A loop tyrosine, offering both its ring and its backbone to a partner, marks this site on Immunity protein 48 from Eubacteriales. The binder is an antibody Fv, with heavy (HC) and light (LC) chains each numbered sequentially. All structures and binding effects described here are computed predictions, not experimental observations.

Target sequence: MEVSEYFQAANYISDEIFRASKTDTSKMNEQEKQIMGAFCFGALNGYSLENRISTVQIQSAMIAILVQKLQYDPSVAAQFFDFLVKCAEKDYHPTMNVIIHRGVEGYYQLEDSNKLRENISYIHKMVKKYNK

Starting design: VH: EVQLQESGPSLVKPSQTLSLTCSVTGDSVTDGFWSWIRKFPGNKLEYMGYIDYSGSTSYHPSLKSRISITRDTSKNQYYLQLNSVTTEDTATYYCASFSLDVWGAGTTVTVSS VL: DIVLTQSPATLSVTPGDSVSLSCRASQSIIFNLHWYQQKSHESPRLLIKYASDLESGIPSRFSGSGSGTDFTLSINSVETEDFGMYFCQQDYDILGTFGGGTKLEIK

Initially, LC Y92, D93 and I94 in CDR-L3 gather around that tyrosine, target Y92. CDR-L1 and CDR-L2 cover the target helices bearing E30, Q31, Q34, Q79 and F80, while the HC reaches target P94, V98 and K129. Each trial is compared with the reference, the best design so far.

In trial 1, HC D31N in CDR-H1 with LC Y92Q in CDR-L3 is predicted to impair binding severely. HC D31 made a backbone hydrogen bond to target K129, and LC Y92 made one to target Y92 while lying against target F83. Losing that aromatic contact may be costly, but the variant cannot be placed reliably and neither edit is isolated.

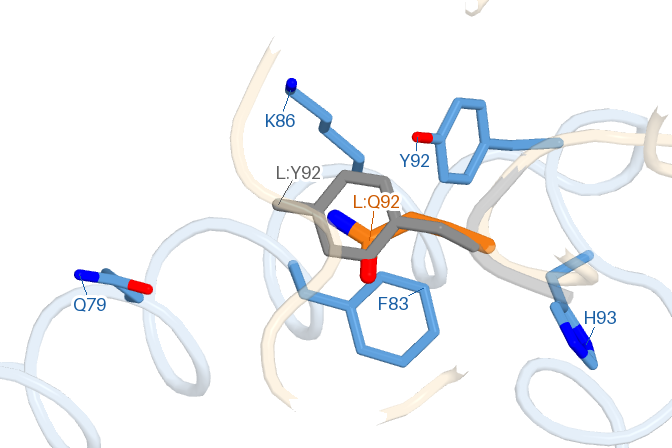
LC Y92Q, with the old side chain gray, the new one orange, and target Q79, F83, K86, Y92 and H93 blue. Throughout, dashed lines are the polar contacts of just the one model drawn; some don't hold up in repeat predictions, and the text doesn't count them.

Trial 2, LC D53R/D93I, also gives far lower predicted affinity. In CDR-L2, LC D53 grazed target N29, E30 and Q31, while LC D93 rested on target Y92. The edits replace these carboxylates with a positive charge and a branched hydrocarbon, but no dependable structure shows which change matters.

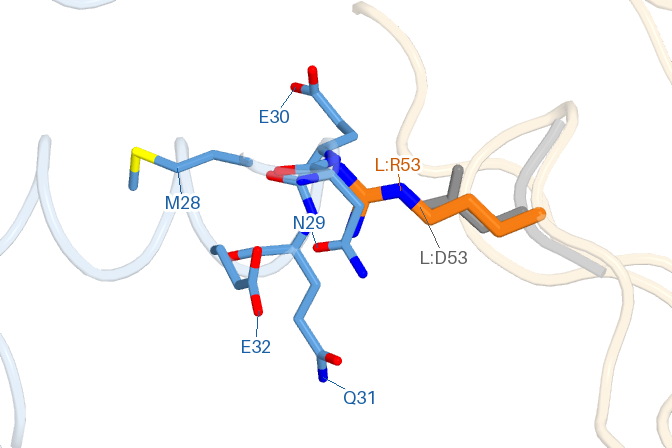
LC D53R, laid onto the earlier design's pose, beside target N29, E30 and Q31.

HC F98N in CDR-H3 with LC D91H in CDR-L3, trial 3, is predicted to improve binding. The HC phenylalanine only brushed target P94 and T95, and the asparagine has no stable contact here. LC H91 turns a marginal approach to target H93 into packing and a backbone hydrogen bond, a plausible but unisolated source of the gain. LC Y92 also trades its backbone bond to target Y92 for a hydrogen bond to target K86. Both edits enter the reference.

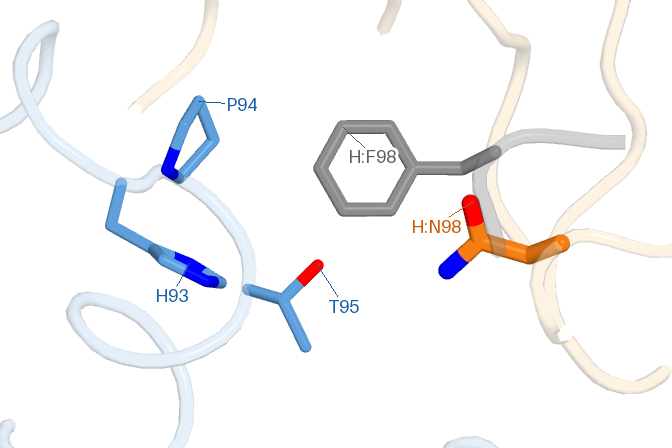
HC F98N beside target H93, P94 and T95.

Trial 4, LC Q27L/N32D in CDR-L1, is much less likely to bind, by the model. Leucine gives up a faint contact with target K86, while aspartate keeps the hydrogen bond to target Q34. Despite new hydrogen bonds to target Q79, LC I30, F31 and Y92 lose their contacts with target F83, V76 and K86, respectively. The polar gains apparently cannot replace the lost nonpolar packing.

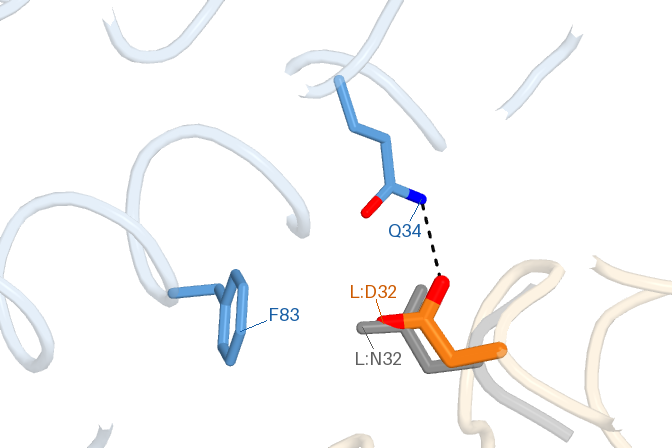
LC N32D with target Q34 and F83.

Predicted affinity is higher in trial 5, with LC D53E alone. In the reference, the aspartate lies against target N29 and hydrogen-bonds to the backbone of target E30. Glutamate keeps that bond and packs against E30 itself, although LC Y50 loses contact with target Q34. Its extra methylene may let the same charge sit more comfortably at the start of this helix. The edit is carried forward.

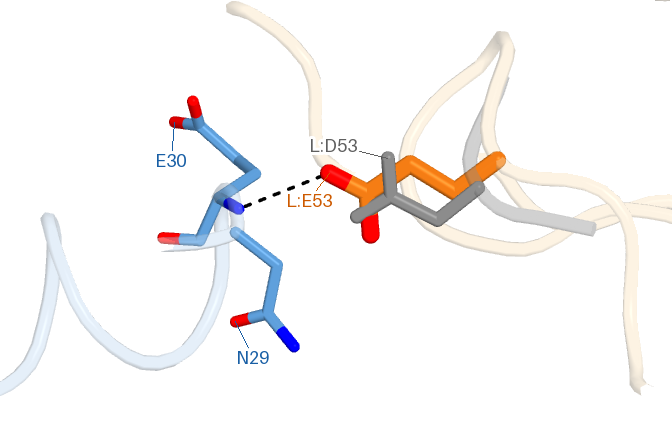
LC D53E next to target N29 and E30.

HC S54R in CDR-H2, trial 6, is predicted to be neutral. Serine had no persistent partner, and arginine only skims target V98, suggesting a peripheral position. Added HC packing against target Y122 and M126 brings no evident benefit, and the reference stands.

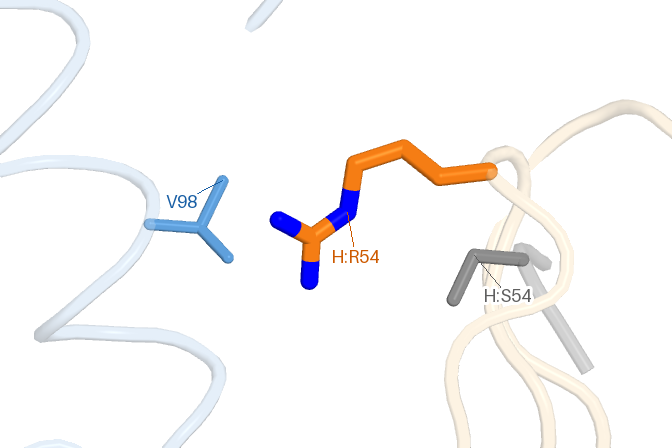
HC S54R near target V98.

In trial 7, LC S28D/F31L in CDR-L1 is predicted to be strongly deleterious. The serine hydrogen-bonded to target Q79, and the phenylalanine spanned target E30, Y72 and V76. Leucine may cover that patch poorly, or the new charge may be unwelcome, but the model finds no trustworthy pose to distinguish these explanations.

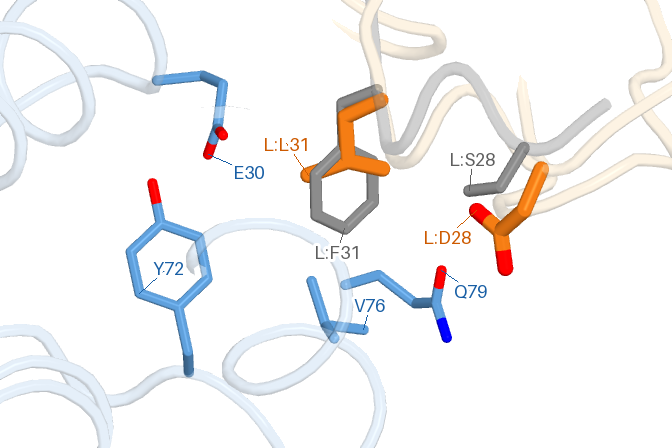
LC S28D/F31L with target E30, Y72, V76 and Q79.

Trial 8 combines HC G32W in CDR-H1 with LC D93W, and predicted affinity is far lower. Where glycine scarcely reached target M126 and Y130, HC W32 presses against both, along with target T95 and V127. LC W93 stays on target Y92. Other HC contacts form, but HC Y53 loses target M126, and LC I30 and F31 lose target F83 and Y72. The added bulk may disturb the fit elsewhere.

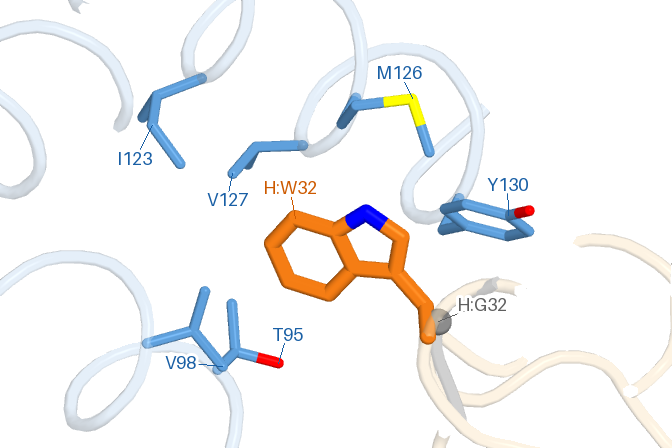
HC G32W among target T95, M126, V127 and Y130, with the old binder laid onto the new pose.

The CDR-H2 pair HC Y50I/T57A, trial 9, is predicted to be beneficial. Isoleucine sits against target P94, which tyrosine hardly reached, while HC position 57 has no lasting contact before or after. HC D31 gains packing with target M126, and HC F33 with target V98 and M126. A compact aliphatic side chain may seat the HC better on this nonpolar surface, though the alanine could also contribute. Both edits are retained.

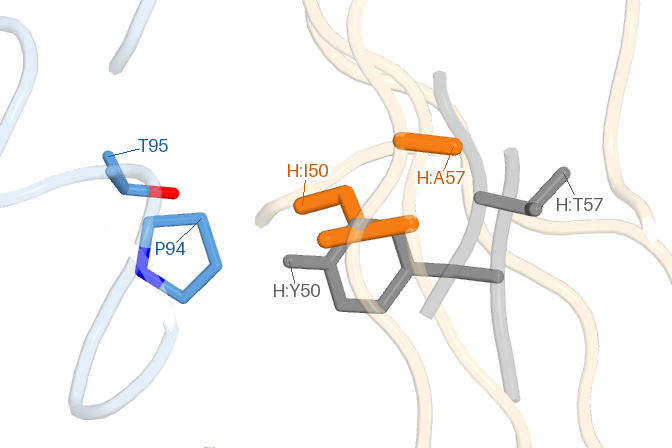
HC Y50I/T57A with target P94 and T95.

Trial 10, HC Y53E in CDR-H2 with LC S28K, leaves predicted affinity about the same. The tyrosine covered target V98, Y122 and M126, of which glutamate keeps only M126. Lysine lies against target Q79 in place of serine's hydrogen bond. Neither the ring nor that bond seems essential, and neither edit is kept.

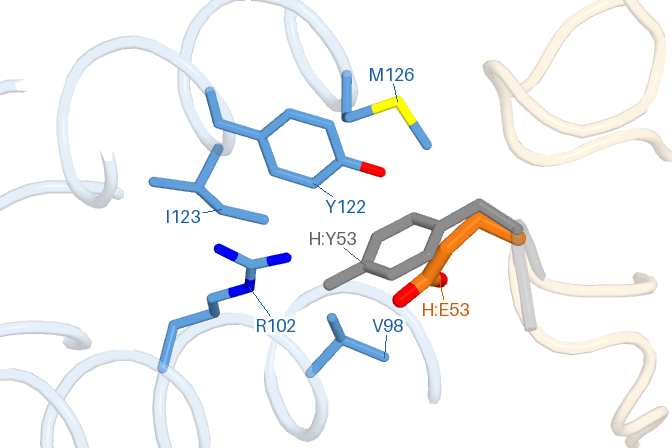
HC Y53E facing target V98, R102, Y122 and M126.

LC D93F, trial 11, is predicted to impair binding greatly. Phenylalanine contacts target Y92 as aspartate did, but its neighbours suffer: LC Y92 loses packing with target Y92, LC I30 loses target F83, and LC I94 cedes target P94 to LC L95. This isolated edit suggests that a small, charged residue helps CDR-L3 sit well, which also fits the paired trials with isoleucine and tryptophan here.

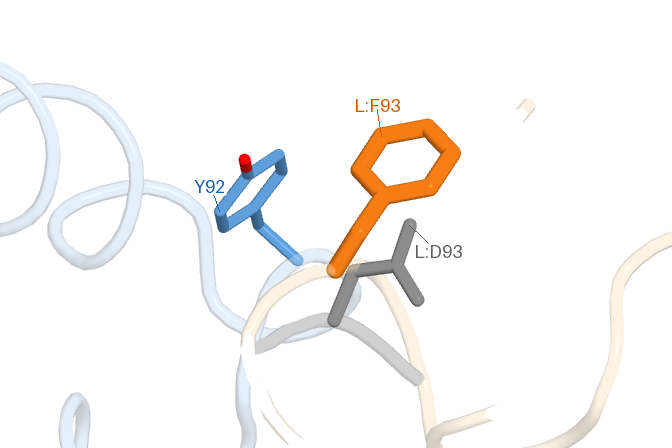
LC D93F beside target Y92.

With HC S56A/S99N in trial 12, the design is about as likely to bind, by the model. In CDR-H2, alanine drops a glancing contact with target K90. In CDR-H3, asparagine preserves serine's hydrogen bond to the backbone of target V127 and adds one to target Q31. The new bond may merely repay the cost of displacing water. The reference is unchanged.

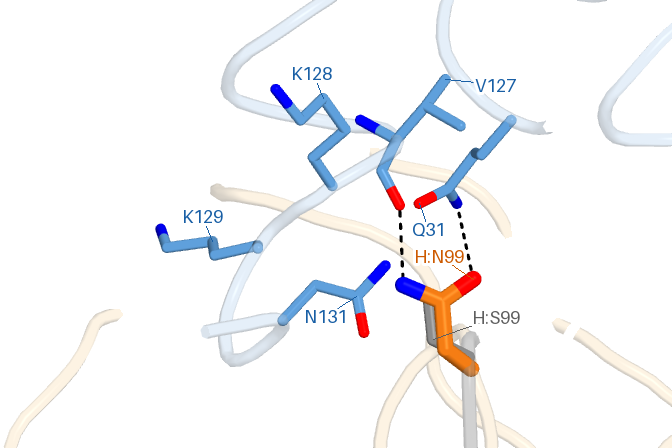
HC S99N with target Q31, V127, K129 and N131.

Trial 13, HC N98R/D101Q in CDR-H3, is predicted to be highly deleterious. In the current reference, HC N98 hydrogen-bonds to target T95 and the backbone of target V127, and HC D101 rests against target Y130. Arginine makes only glancing contacts, and glutamine meets target K132 instead. The binder shifts, gaining salt bridges to target K129 and K132 while HC F33 leaves target T95 and V98. Arginine may be too long for this space, although the pair also changes the loop's charge.

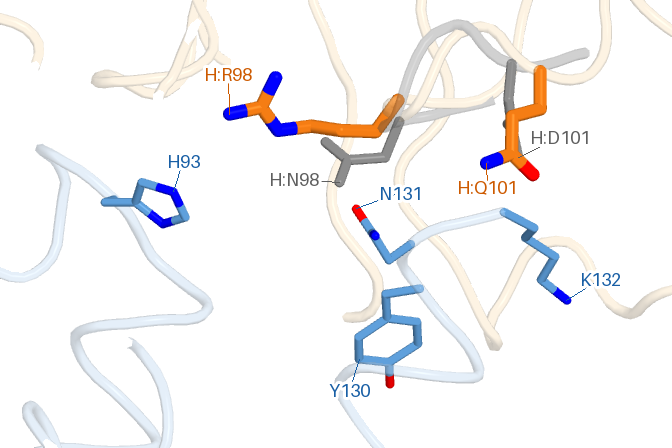
HC N98R/D101Q near target H93, Y130, N131 and K132, with the old binder laid onto the new pose.

Predicted affinity hardly changes in trial 14, LC Y50H/E55L in CDR-L2. The smaller histidine ring keeps target E30 and Q31 but loses Q34, and LC position 55 exchanges a slight contact with target Y130 for one with target N131. New HC packing around target Y130 may offset the loss. The edits are not retained.

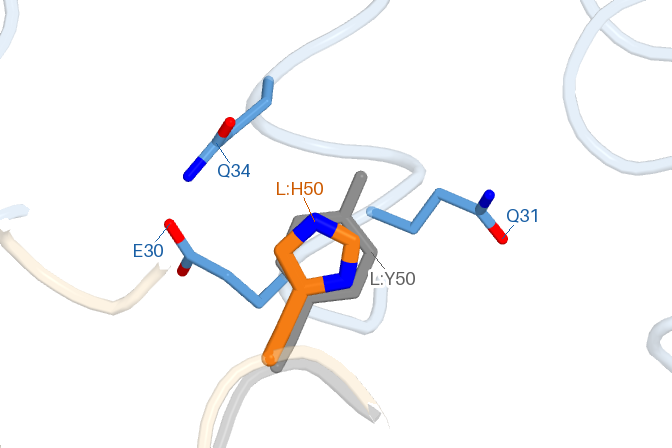
LC Y50H against target E30, Q31 and Q34.

HC Y53N, trial 15, is predicted to be neutral and is not carried forward. Asparagine keeps target M126, gives up target V98, and replaces packing against target Y122 with a hydrogen bond. As with glutamate in trial 10, the aromatic ring appears dispensable here.

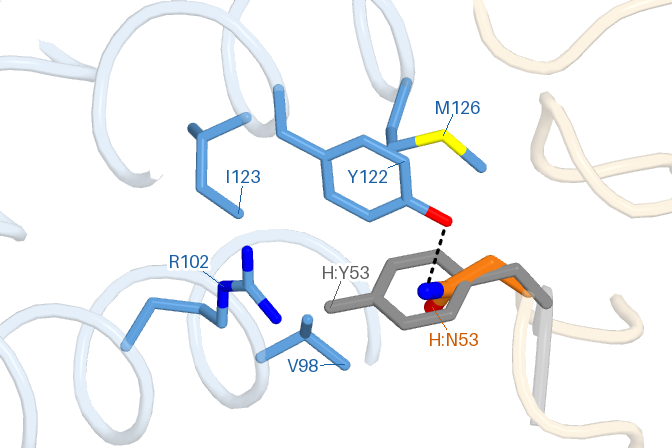
HC Y53N with target V98, Y122 and M126.

The best design overall is that of trial 9, carrying HC Y50I/T57A/F98N and LC D53E/D91H. Its interface is modelled with confidence, and its predicted affinity is far higher than that of the starting design.

Final design: VH: EVQLQESGPSLVKPSQTLSLTCSVTGDSVTDGFWSWIRKFPGNKLEYMGIIDYSGSASYHPSLKSRISITRDTSKNQYYLQLNSVTTEDTATYYCASNSLDVWGAGTTVTVSS VL: DIVLTQSPATLSVTPGDSVSLSCRASQSIIFNLHWYQQKSHESPRLLIKYASELESGIPSRFSGSGSGTDFTLSINSVETEDFGMYFCQQHYDILGTFGGGTKLEIK

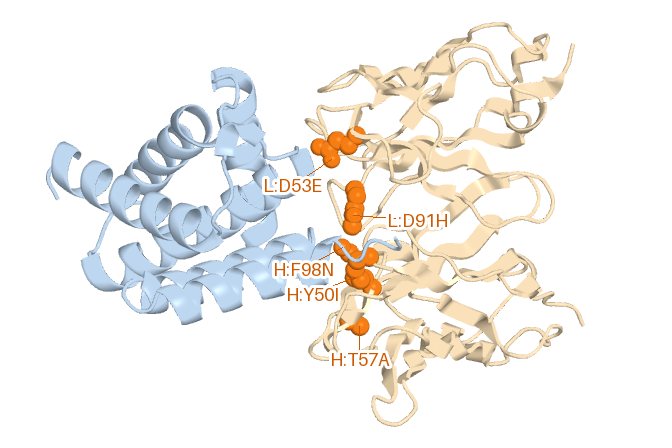
The whole final complex, with the target pale blue, the binder pale orange, and side chains that differ from the start as orange spheres.

The predictions favor a binder that holds the target loop around Y92 and H93 while covering the nonpolar patches on either side. At the loop, this means histidine at LC 91, tyrosine at LC 92, aspartate at LC 93 and backbone pairing through LC I94. On one flank, hydrophobic LC I30 and F31 cover target V76, F80 and F83, and glutamate at LC 53 meets the backbone of target E30. On the other, aliphatic HC I50 meets target P94, aromatic HC F33 covers target V98 and M126, and small, polar HC N98 links target T95 and V127. Of these preferences, only those at LC 53 and 93 rest on isolated edits. HC 53 and 54 tolerate the polar and charged replacements tried. The predictions disfavor large hydrophobic residues at LC 93, the more positive CDR-H3 of HC N98R/D101Q, and changes that gain contacts elsewhere while drawing LC I30 away from target F83.